# Editing a nanobody against a bacterial metallo-beta-lactamase domain-containing protein

Target, a bacterial metallo-beta-lactamase domain-containing protein: MLRLERWTEPLAESNCYLLGEAGRAVVIDPNDPRGPLERLEALGWTPERILLTHEHCDHMAGLEALRNRWPGVRVAATAACSAGLGDTRLNMTRRMEVYLAFRGKPGVSYPPFVCRPADETYEHAWEYVWRGHRLRAVALPGHTPGSAGIFLDGDTFFSGDYLIPGEEVILRLPGGSETDYRAVTEPILRGLPPGLRICPGHGEPYILTGKE

Starting nanobody, numbered sequentially rather than by an antibody scheme: QVQLVESGGGLVQAGGSLRLSCAASGLIFYLYSMAWFRRAPGKEREFVAAISNLFEKPYYADSVKGRFTISRDHAKNTVSLQMNSLRPEDTAVYYCAAALTANPKLLFRPEGYDYWGQGTRVTVSA

Predicted starting complex, target first:
Amino acid sequence: MLRLERWTEPLAESNCYLLGEAGRAVVIDPNDPRGPLERLEALGWTPERILLTHEHCDHMAGLEALRNRWPGVRVAATAACSAGLGDTRLNMTRRMEVYLAFRGKPGVSYPPFVCRPADETYEHAWEYVWRGHRLRAVALPGHTPGSAGIFLDGDTFFSGDYLIPGEEVILRLPGGSETDYRAVTEPILRGLPPGLRICPGHGEPYILTGKE
Amino acid sequence: QVQLVESGGGLVQAGGSLRLSCAASGLIFYLYSMAWFRRAPGKEREFVAAISNLFEKPYYADSVKGRFTISRDHAKNTVSLQMNSLRPEDTAVYYCAAALTANPKLLFRPEGYDYWGQGTRVTVSA
Repeated sequence: MLRLERWTEPLAESNCYLLGEAGRAVVIDPNDPRGPLERLEALGWTPERILLTHEHCDHMAGLEALRNRWPGVRVAATAACSAGLGDTRLNMTRRMEVYLAFRGKPGVSYPPFVCRPADETYEHAWEYVWRGHRLRAVALPGHTPGSAGIFLDGDTFFSGDYLIPGEEVILRLPGGSETDYRAVTEPILRGLPPGLRICPGHGEPYILTGKE
Repeated sequence: QVQLVESGGGLVQAGGSLRLSCAASGLIFYLYSMAWFRRAPGKEREFVAAISNLFEKPYYADSVKGRFTISRDHAKNTVSLQMNSLRPEDTAVYYCAAALTANPKLLFRPEGYDYWGQGTRVTVSA
């Protein structure tokens, strides 16, 4: 019986998603070095795969912690996302203190960091069948060069920093592209079927109604 | 410039098989749902089969379900229609079509598609 758990990081309010079944897990956006790891241990779940929606630090800050705890876990990401993990400008670690101050949390220390590249990379699409569940990742550049959407079983979509309730997409951070968003990503997002469960990188999950 | 080019049509006896292929160029293939429609002499264009983008879910008209199989090859940018147990009623020009939507309500309708091929003729003799 597949379970979906959400863990929200308190500083950036970003979401990590944990898919669990039979003591095994897939992790989407390990957003913190402690929270997702502690939650996995409390649930008795061993992660087998990590998927990234994009390279920003508030969605991958726990990546190395999970890799260190479970050395067998495999990471998949777009090639651009994987490259951005190693660049403090593209991964936003250099700007995180300014971002947090902007969000009313001044004085928080956030030393820049990098992560190792993904174990598997893709340019356009990637598919993985995990315990009979279909996971399909599709490159959706715009917010970042490495942004992707992750579909589960045709009924659930992990949108990263797209389709966040009440928020316009942010396209002006390092590596962002309005051109890519309008040419590639926006048409795909507009074509999503009503009834799809949206699991955004920030905010609460919701059911797509088709009134967007 | 987007092009959809069908091939594999021809004359076949009832009960026989054909495999249609559609080569797509000038578009980002993985973003598109792909479909086959057909037009019999004197009739309107009708839905045959589709495979959605994103989810890769196949859909079939009731008249072909169990006999036809749609598939796609992302490495070759092609969508195919395997047609088995052909009947004279399957005689038509078959068209390949592409759209950016995964919405089933739009996939069954010609108006839901942005690009069309020129068609390939299939004739099934009694």

All structures and binding effects here were computed rather than measured, so they could be mistaken.

## Design 1: N103→E

N103→E likely disfavored complex formation. It added a negative charge to the binder's CDR3, but neither version could be placed reliably on the target, so no contact explained the drop. The starting nanobody remained the template, meaning the best design so far and the base for the next edit.

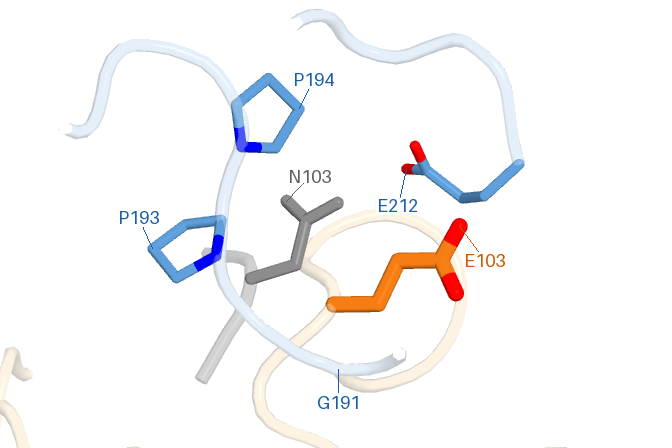
N103→E, with the old side chain in gray, the new one in orange, and target G191, P193, P194 and E212 in blue. Each close-up shows one of several predicted models, with close polar atoms joined by dashes; a bond that most other predictions lack is treated as absent in the text.

## Design 2: L31→Y

With L31→Y, the binder was predicted to be tighter than the template. A defined binding mode now emerged, in which this CDR1 tyrosine lay against target V138, V184 and I188 and hydrogen-bonded to the backbone of target A139. The larger ring plausibly covered that hydrophobic patch better than leucine, with the hydrogen bond helping to orient it. Y31 was carried forward.

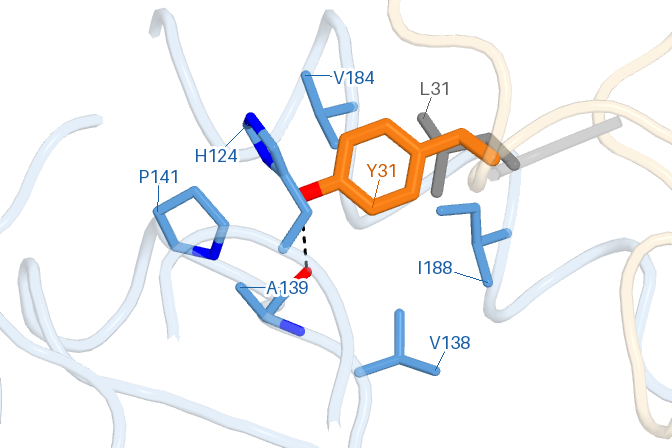
L31→Y with target V138, A139, V184 and I188.

## Design 3: F55→T

Between the template and the F55→T variant, the better predicted binder was the template, by far. F55 in CDR2 had rested on target F151 and G154, and with threonine the complex lost its defined arrangement. A small polar side chain probably could not replace the aromatic packing.

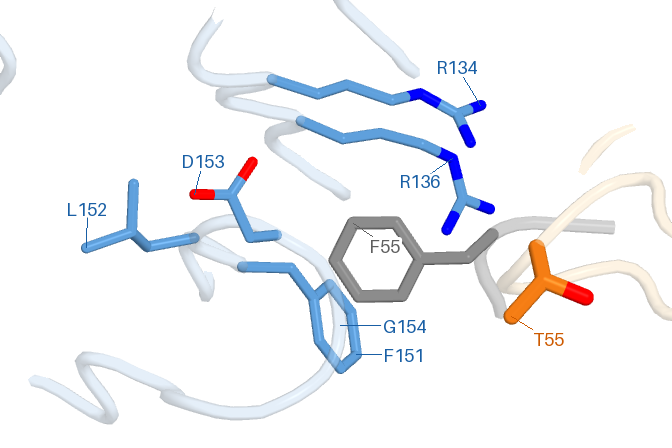
F55→T with target R136, F151 and G154.

## Design 4: F55→Y

For F55→Y, the computed verdict was much worse. Tyrosine kept the ring that had met target F151 and G154, yet no reliable complex remained. The only addition was a hydroxyl, which suggested that this spot lacked either room or a hydrogen-bond partner for it. F55 stayed.

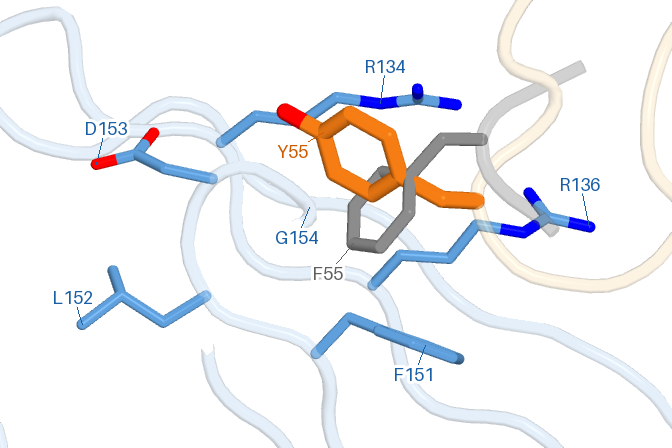
F55→Y with target F151, L152, D153 and G154.

## Design 5: N53→E, L100→M and A102→W

With N53→E, L100→M and A102→W, affinity was expected to fall sharply. In the template, N53 in CDR2 grazed target R136, while in CDR3, L100 leaned on target P187 and A102 shared a backbone hydrogen bond with target G191. The variant had no dependable placement. A bulky tryptophan might have disturbed the backbone pairing, but no edit could be blamed individually.

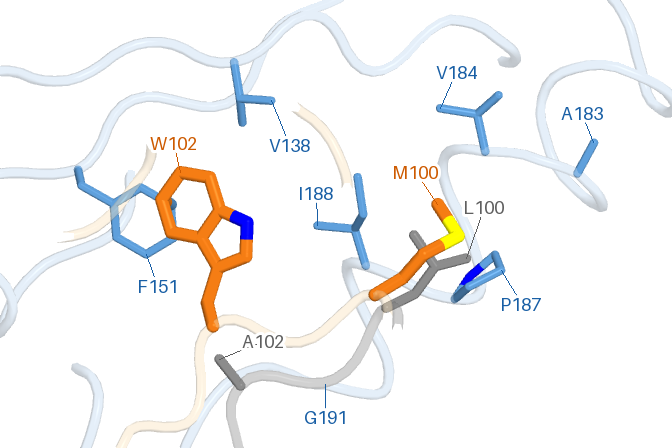
L100→M and A102→W with target V184, P187, I188 and G191.

## Design 6: Y30→E and F55→L

Modelled binding after Y30→E and F55→L was weaker. Y30 in CDR1 had covered target A125, and F55 had met target F151 and G154. With both rings gone, the binder's position became uncertain. The drop was milder than with threonine or tyrosine at 55, perhaps because leucine is fully nonpolar, though the second edit clouded that comparison.

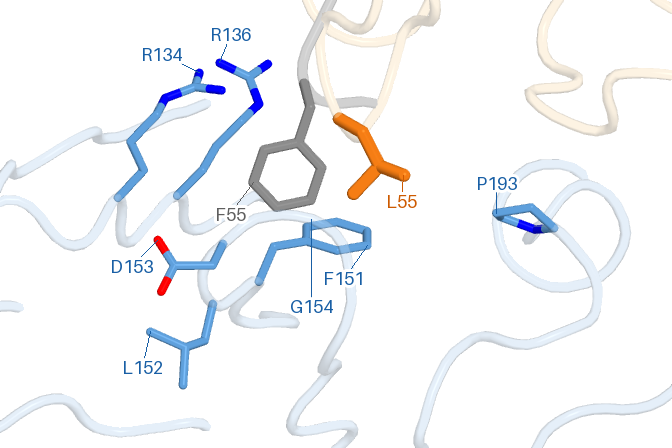
F55→L with target F151, G154 and P193.

## Design 7: N53→D

N53→D likely disfavored complex formation, and strongly. N53 had made only marginal contact with target R136, and although aspartate could in principle pair with arginine, the variant found no settled position. That light contact did not explain so large a loss.

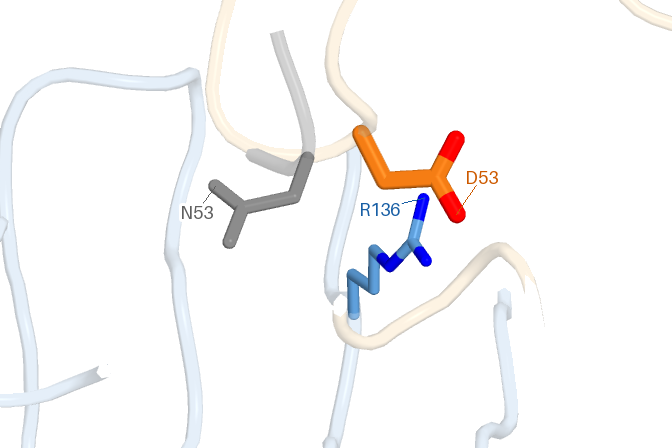
N53→D, laid onto the template's pose, with target R136.

## Design 8: N53→P and L54→E

With N53→P and L54→E, the binder was predicted to be far looser than the template. In CDR2, N53 had brushed target R136 and L54 had pressed against target F151, whereas the variant could not be placed with confidence. Proline may have distorted the loop, or glutamate may have been costly to bury against an aromatic ring.

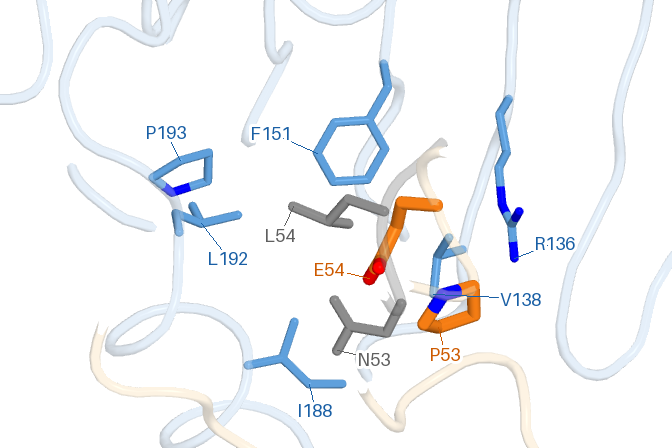
N53→P and L54→E, laid onto the template's pose, with target R136, V138, F151 and I188.

## Design 9: Y31→M and N103→Q

Against the variant carrying Y31→M and N103→Q, the template was by far the better predicted binder. Y31 had engaged target V138, A139, V184 and I188, and N103 had bonded backbone to backbone with target G191. No clear binding mode survived. Since glutamine retains the same backbone groups, losing the tyrosine seemed the likelier cause, though this was not isolated.

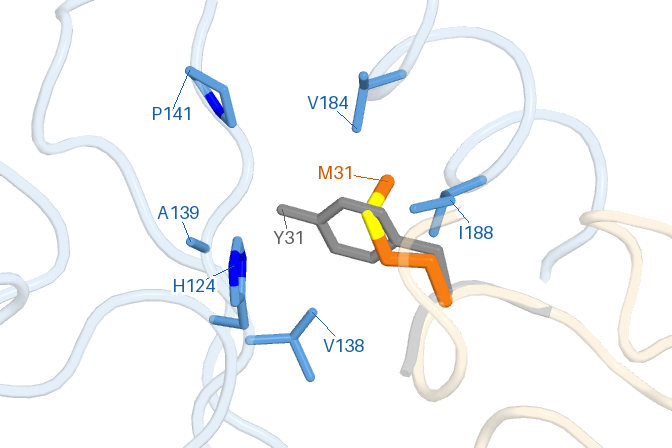
Y31→M, laid onto the template's pose, with target V138, A139, V184 and I188.

## Design 10: L100→R

For L100→R, the predicted call was better. Leucine at this CDR3 position had contacted only target P187. Arginine kept that contact, reached target I188, and hydrogen-bonded to the backbone of target A183 and V184. Its aliphatic stem apparently did leucine's job along the helix, while its guanidinium tip could donate to backbone carbonyls. R100 joined the template.

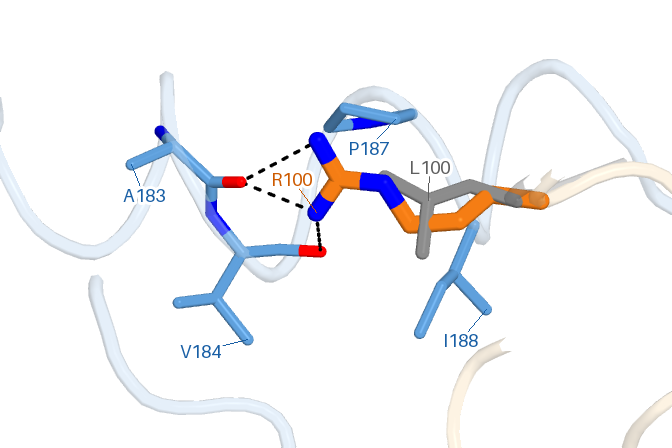
L100→R with target A183, V184, P187 and I188.

## Design 11: Y30→A, T101→S and L106→E

Given Y30→A, T101→S and L106→E, affinity was expected to rise. Y30's packing against target A125 gave way to faint contacts between A30 and target A125 and R136. In CDR3, T101 had hydrogen-bonded to the backbone of target G191, which S101 only skimmed, and neither residue at 106 held a steady target contact. These contacts did not account for the gain. All three edits were carried forward.

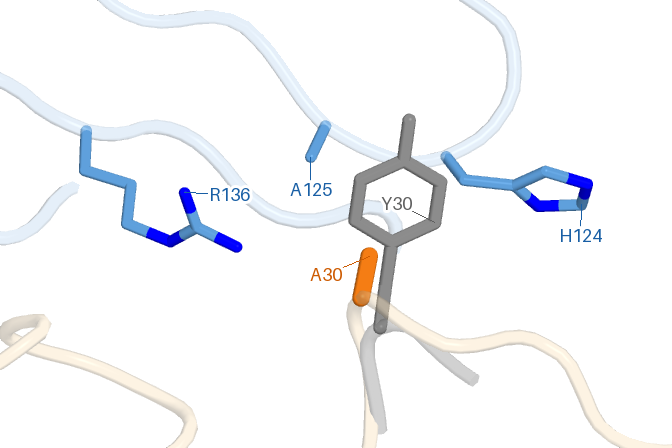
Y30→A with target H124, A125 and R136.

## Design 12: I28→N, Y31→M and L54→H

Computed binding after I28→N, Y31→M and L54→H was much weaker. I28 in CDR1 had sat against target H124, and Y31 against the patch around target V138. L54 had touched target F151 and I188 while its backbone bonded to target R136. The variant lacked a trustworthy placement, plausibly because it gave up nonpolar packing in both loops at once.

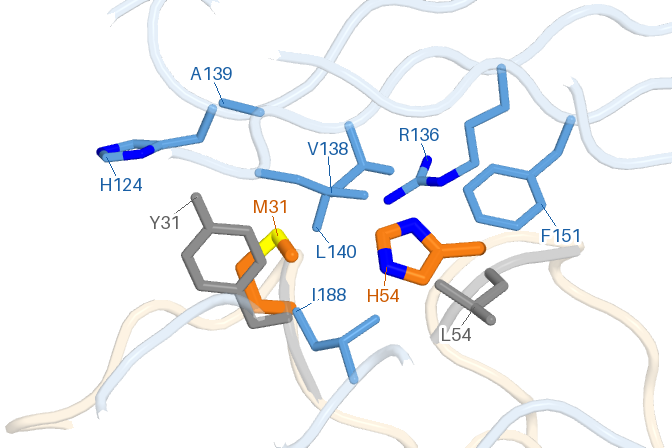
Y31→M and L54→H, laid onto the template's pose, with target R136, V138, F151 and I188.

## Design 13: Y31→N, R100→L and N103→Q

Together, Y31→N, R100→L and N103→Q likely hindered complex formation severely. The binder lost the ring that had covered target V138, V184 and I188 and the arginine that had bonded to target A183 and V184, and it no longer docked convincingly. Leucine had already trailed arginine at 100, so that reversal probably contributed. The effect at 103, whose backbone had paired with target G191, could not be separated out.

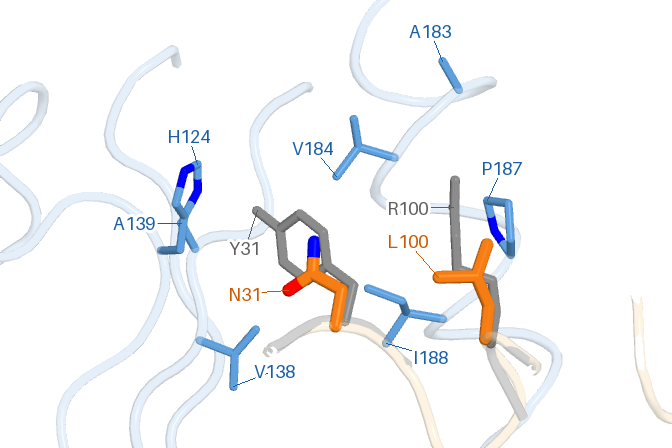
Y31→N and R100→L, laid onto the template's pose, with target V138, A183, V184 and P187.

## Design 14: L54→W

With L54→W, the binder was predicted to be about level with the template. Tryptophan preserved the backbone bond to target R136 and the packing against target F151 and I188, and it also reached target V138. Elsewhere, binder Y31 gained contact with target H124, while binder F55 lost a backbone hydrogen bond to target R134. Gains and losses may have cancelled, and the template kept L54.

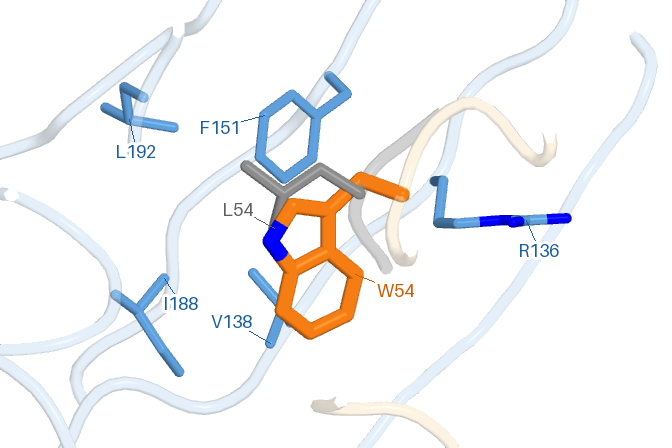
L54→W with target R136, V138, F151 and I188.

## Design 15: Y31→F and P104→G

Of the template and the variant with Y31→F and P104→G, the predictions heavily favored the template. Y31 had hydrogen-bonded to target A139 alongside its packing, while P104 in CDR3 had only grazed target P193. The variant's binding mode was unresolved. Either the missing hydroxyl or a floppier, glycine-containing loop could have been responsible.

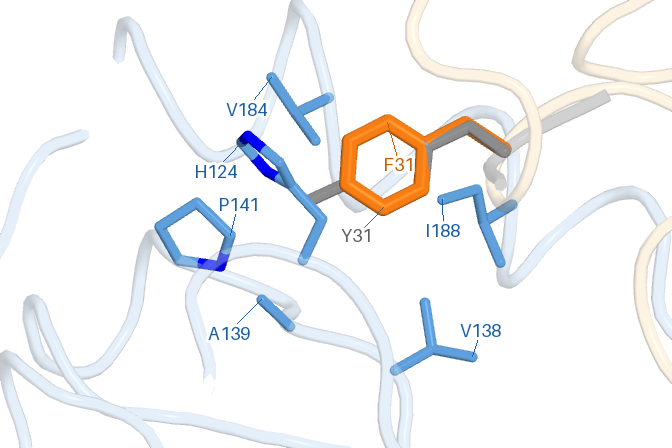
Y31→F with target V138, A139, V184 and I188.

## Design 16: L54→V and E56→L

For L54→V with E56→L, the computed verdict was better. Valine kept the backbone bond to target R136 and the contact with target F151, but no longer reached target I188. E56 in CDR2 had formed a salt bridge with target R136 while lying near the like-charged target E127, whereas leucine simply lay against R136. Binder A30 gained a backbone bond to that arginine, and binder F55 lost its backbone bond to target R134 and its contact with target P193.

Relief of charge repulsion may have outweighed the lost salt bridge, although neither edit was tested alone. Both entered the template.

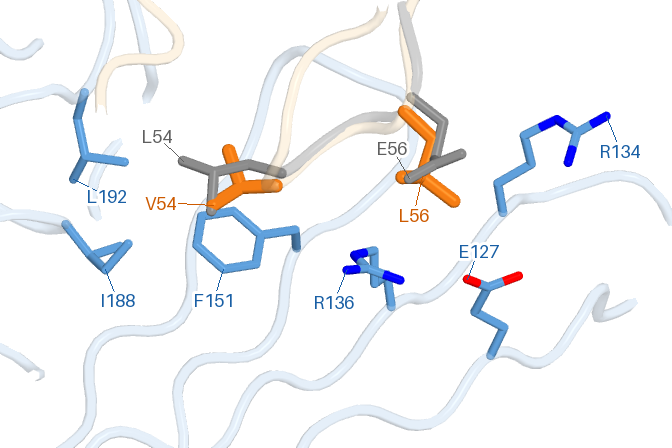
L54→V and E56→L with target E127, R134, R136 and F151.

## Design 17: Y31→V

With Y31→V, affinity was expected to decrease. Tyrosine had spanned target V138, A139, V184 and I188 and bonded to the A139 backbone. Valine retained only the I188 contact, which suggested that a hydrophobic side chain was not enough without tyrosine's reach and hydrogen bonding. Y31 stayed.

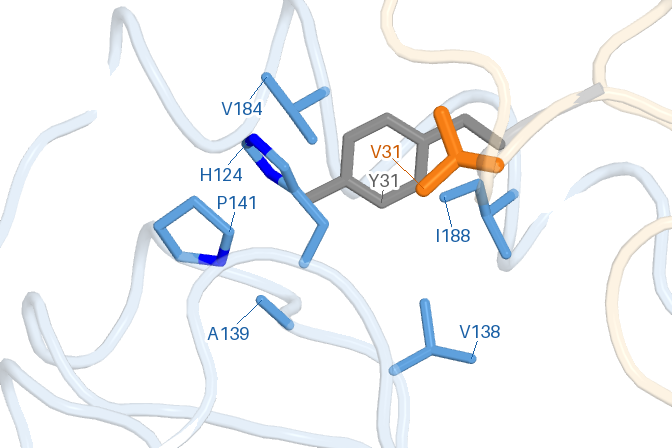
Y31→V with target V138, A139, V184 and I188.

## Design 18: A30→E and S101→H

Predicted binding after A30→E and S101→H was far weaker. E30 kept the backbone bond to target R136 and added packing against target H124 and A125. In this template S101 hydrogen-bonded to the backbone of target G191, whereas histidine merely rested against it. Contact with target P193 also shifted from binder N103 to P104. The lost bond, a nudged CDR3 or a partly buried glutamate could each have contributed, and neither edit was kept.

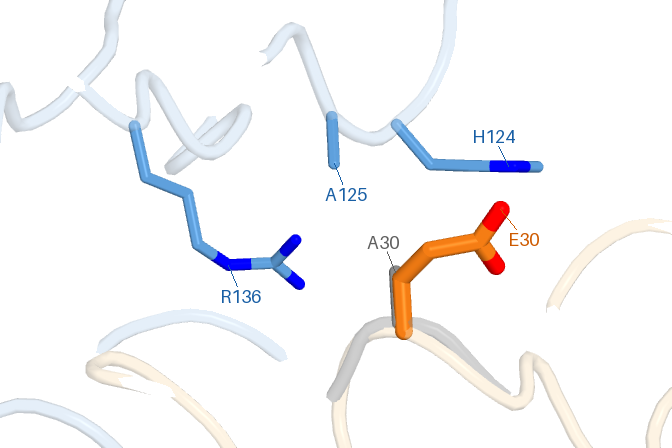
A30→E with target H124, A125 and R136.

## The best design and what the predictions favored

Design 16 was the overall best, with a confidently modelled interface and far better predicted binding than the start. It carried Y30→A, L31→Y, L54→V, E56→L, L100→R, T101→S and L106→E.

Its sequence: QVQLVESGGGLVQAGGSLRLSCAASGLIFAYYSMAWFRRAPGKEREFVAAISNVFLKPYYADSVKGRFTISRDHAKNTVSLQMNSLRPEDTAVYYCAAARSANPKELFRPEGYDYWGQGTRVTVSA

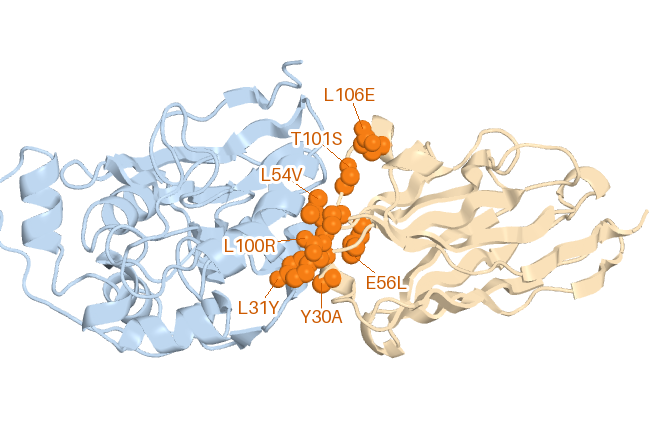
The whole final complex, with the target in pale blue, the binder in pale orange and the side chains that differ from the start as orange spheres.

The predictions most clearly favored three binder side chains. Tyrosine at 31 covered target V138, V184 and I188 while bonding to the A139 backbone. Phenylalanine at 55 offered a nonpolar ring to target F151, G154 and L196. Arginine at 100 combined packing against target P187 with hydrogen bonds to the helix backbone.

Around these, the backbones of binder residues 30, 53 and 54 held target R136, and residues 101 to 103 hydrogen-bonded to target G191. Position 54 accepted hydrophobic side chains of quite different sizes. Small residues at 30 and 101 and leucine at 56 were also favored, though only as parts of combined edits.

The predictions argued against threonine or tyrosine at 55, aspartate at 53, and shorter aliphatic residues at 31. With less certainty, since other edits came along, they also disfavored other replacements of Y31 or N53, polar residues at 54, glutamate at 30, and bulky side chains at 101 or 102.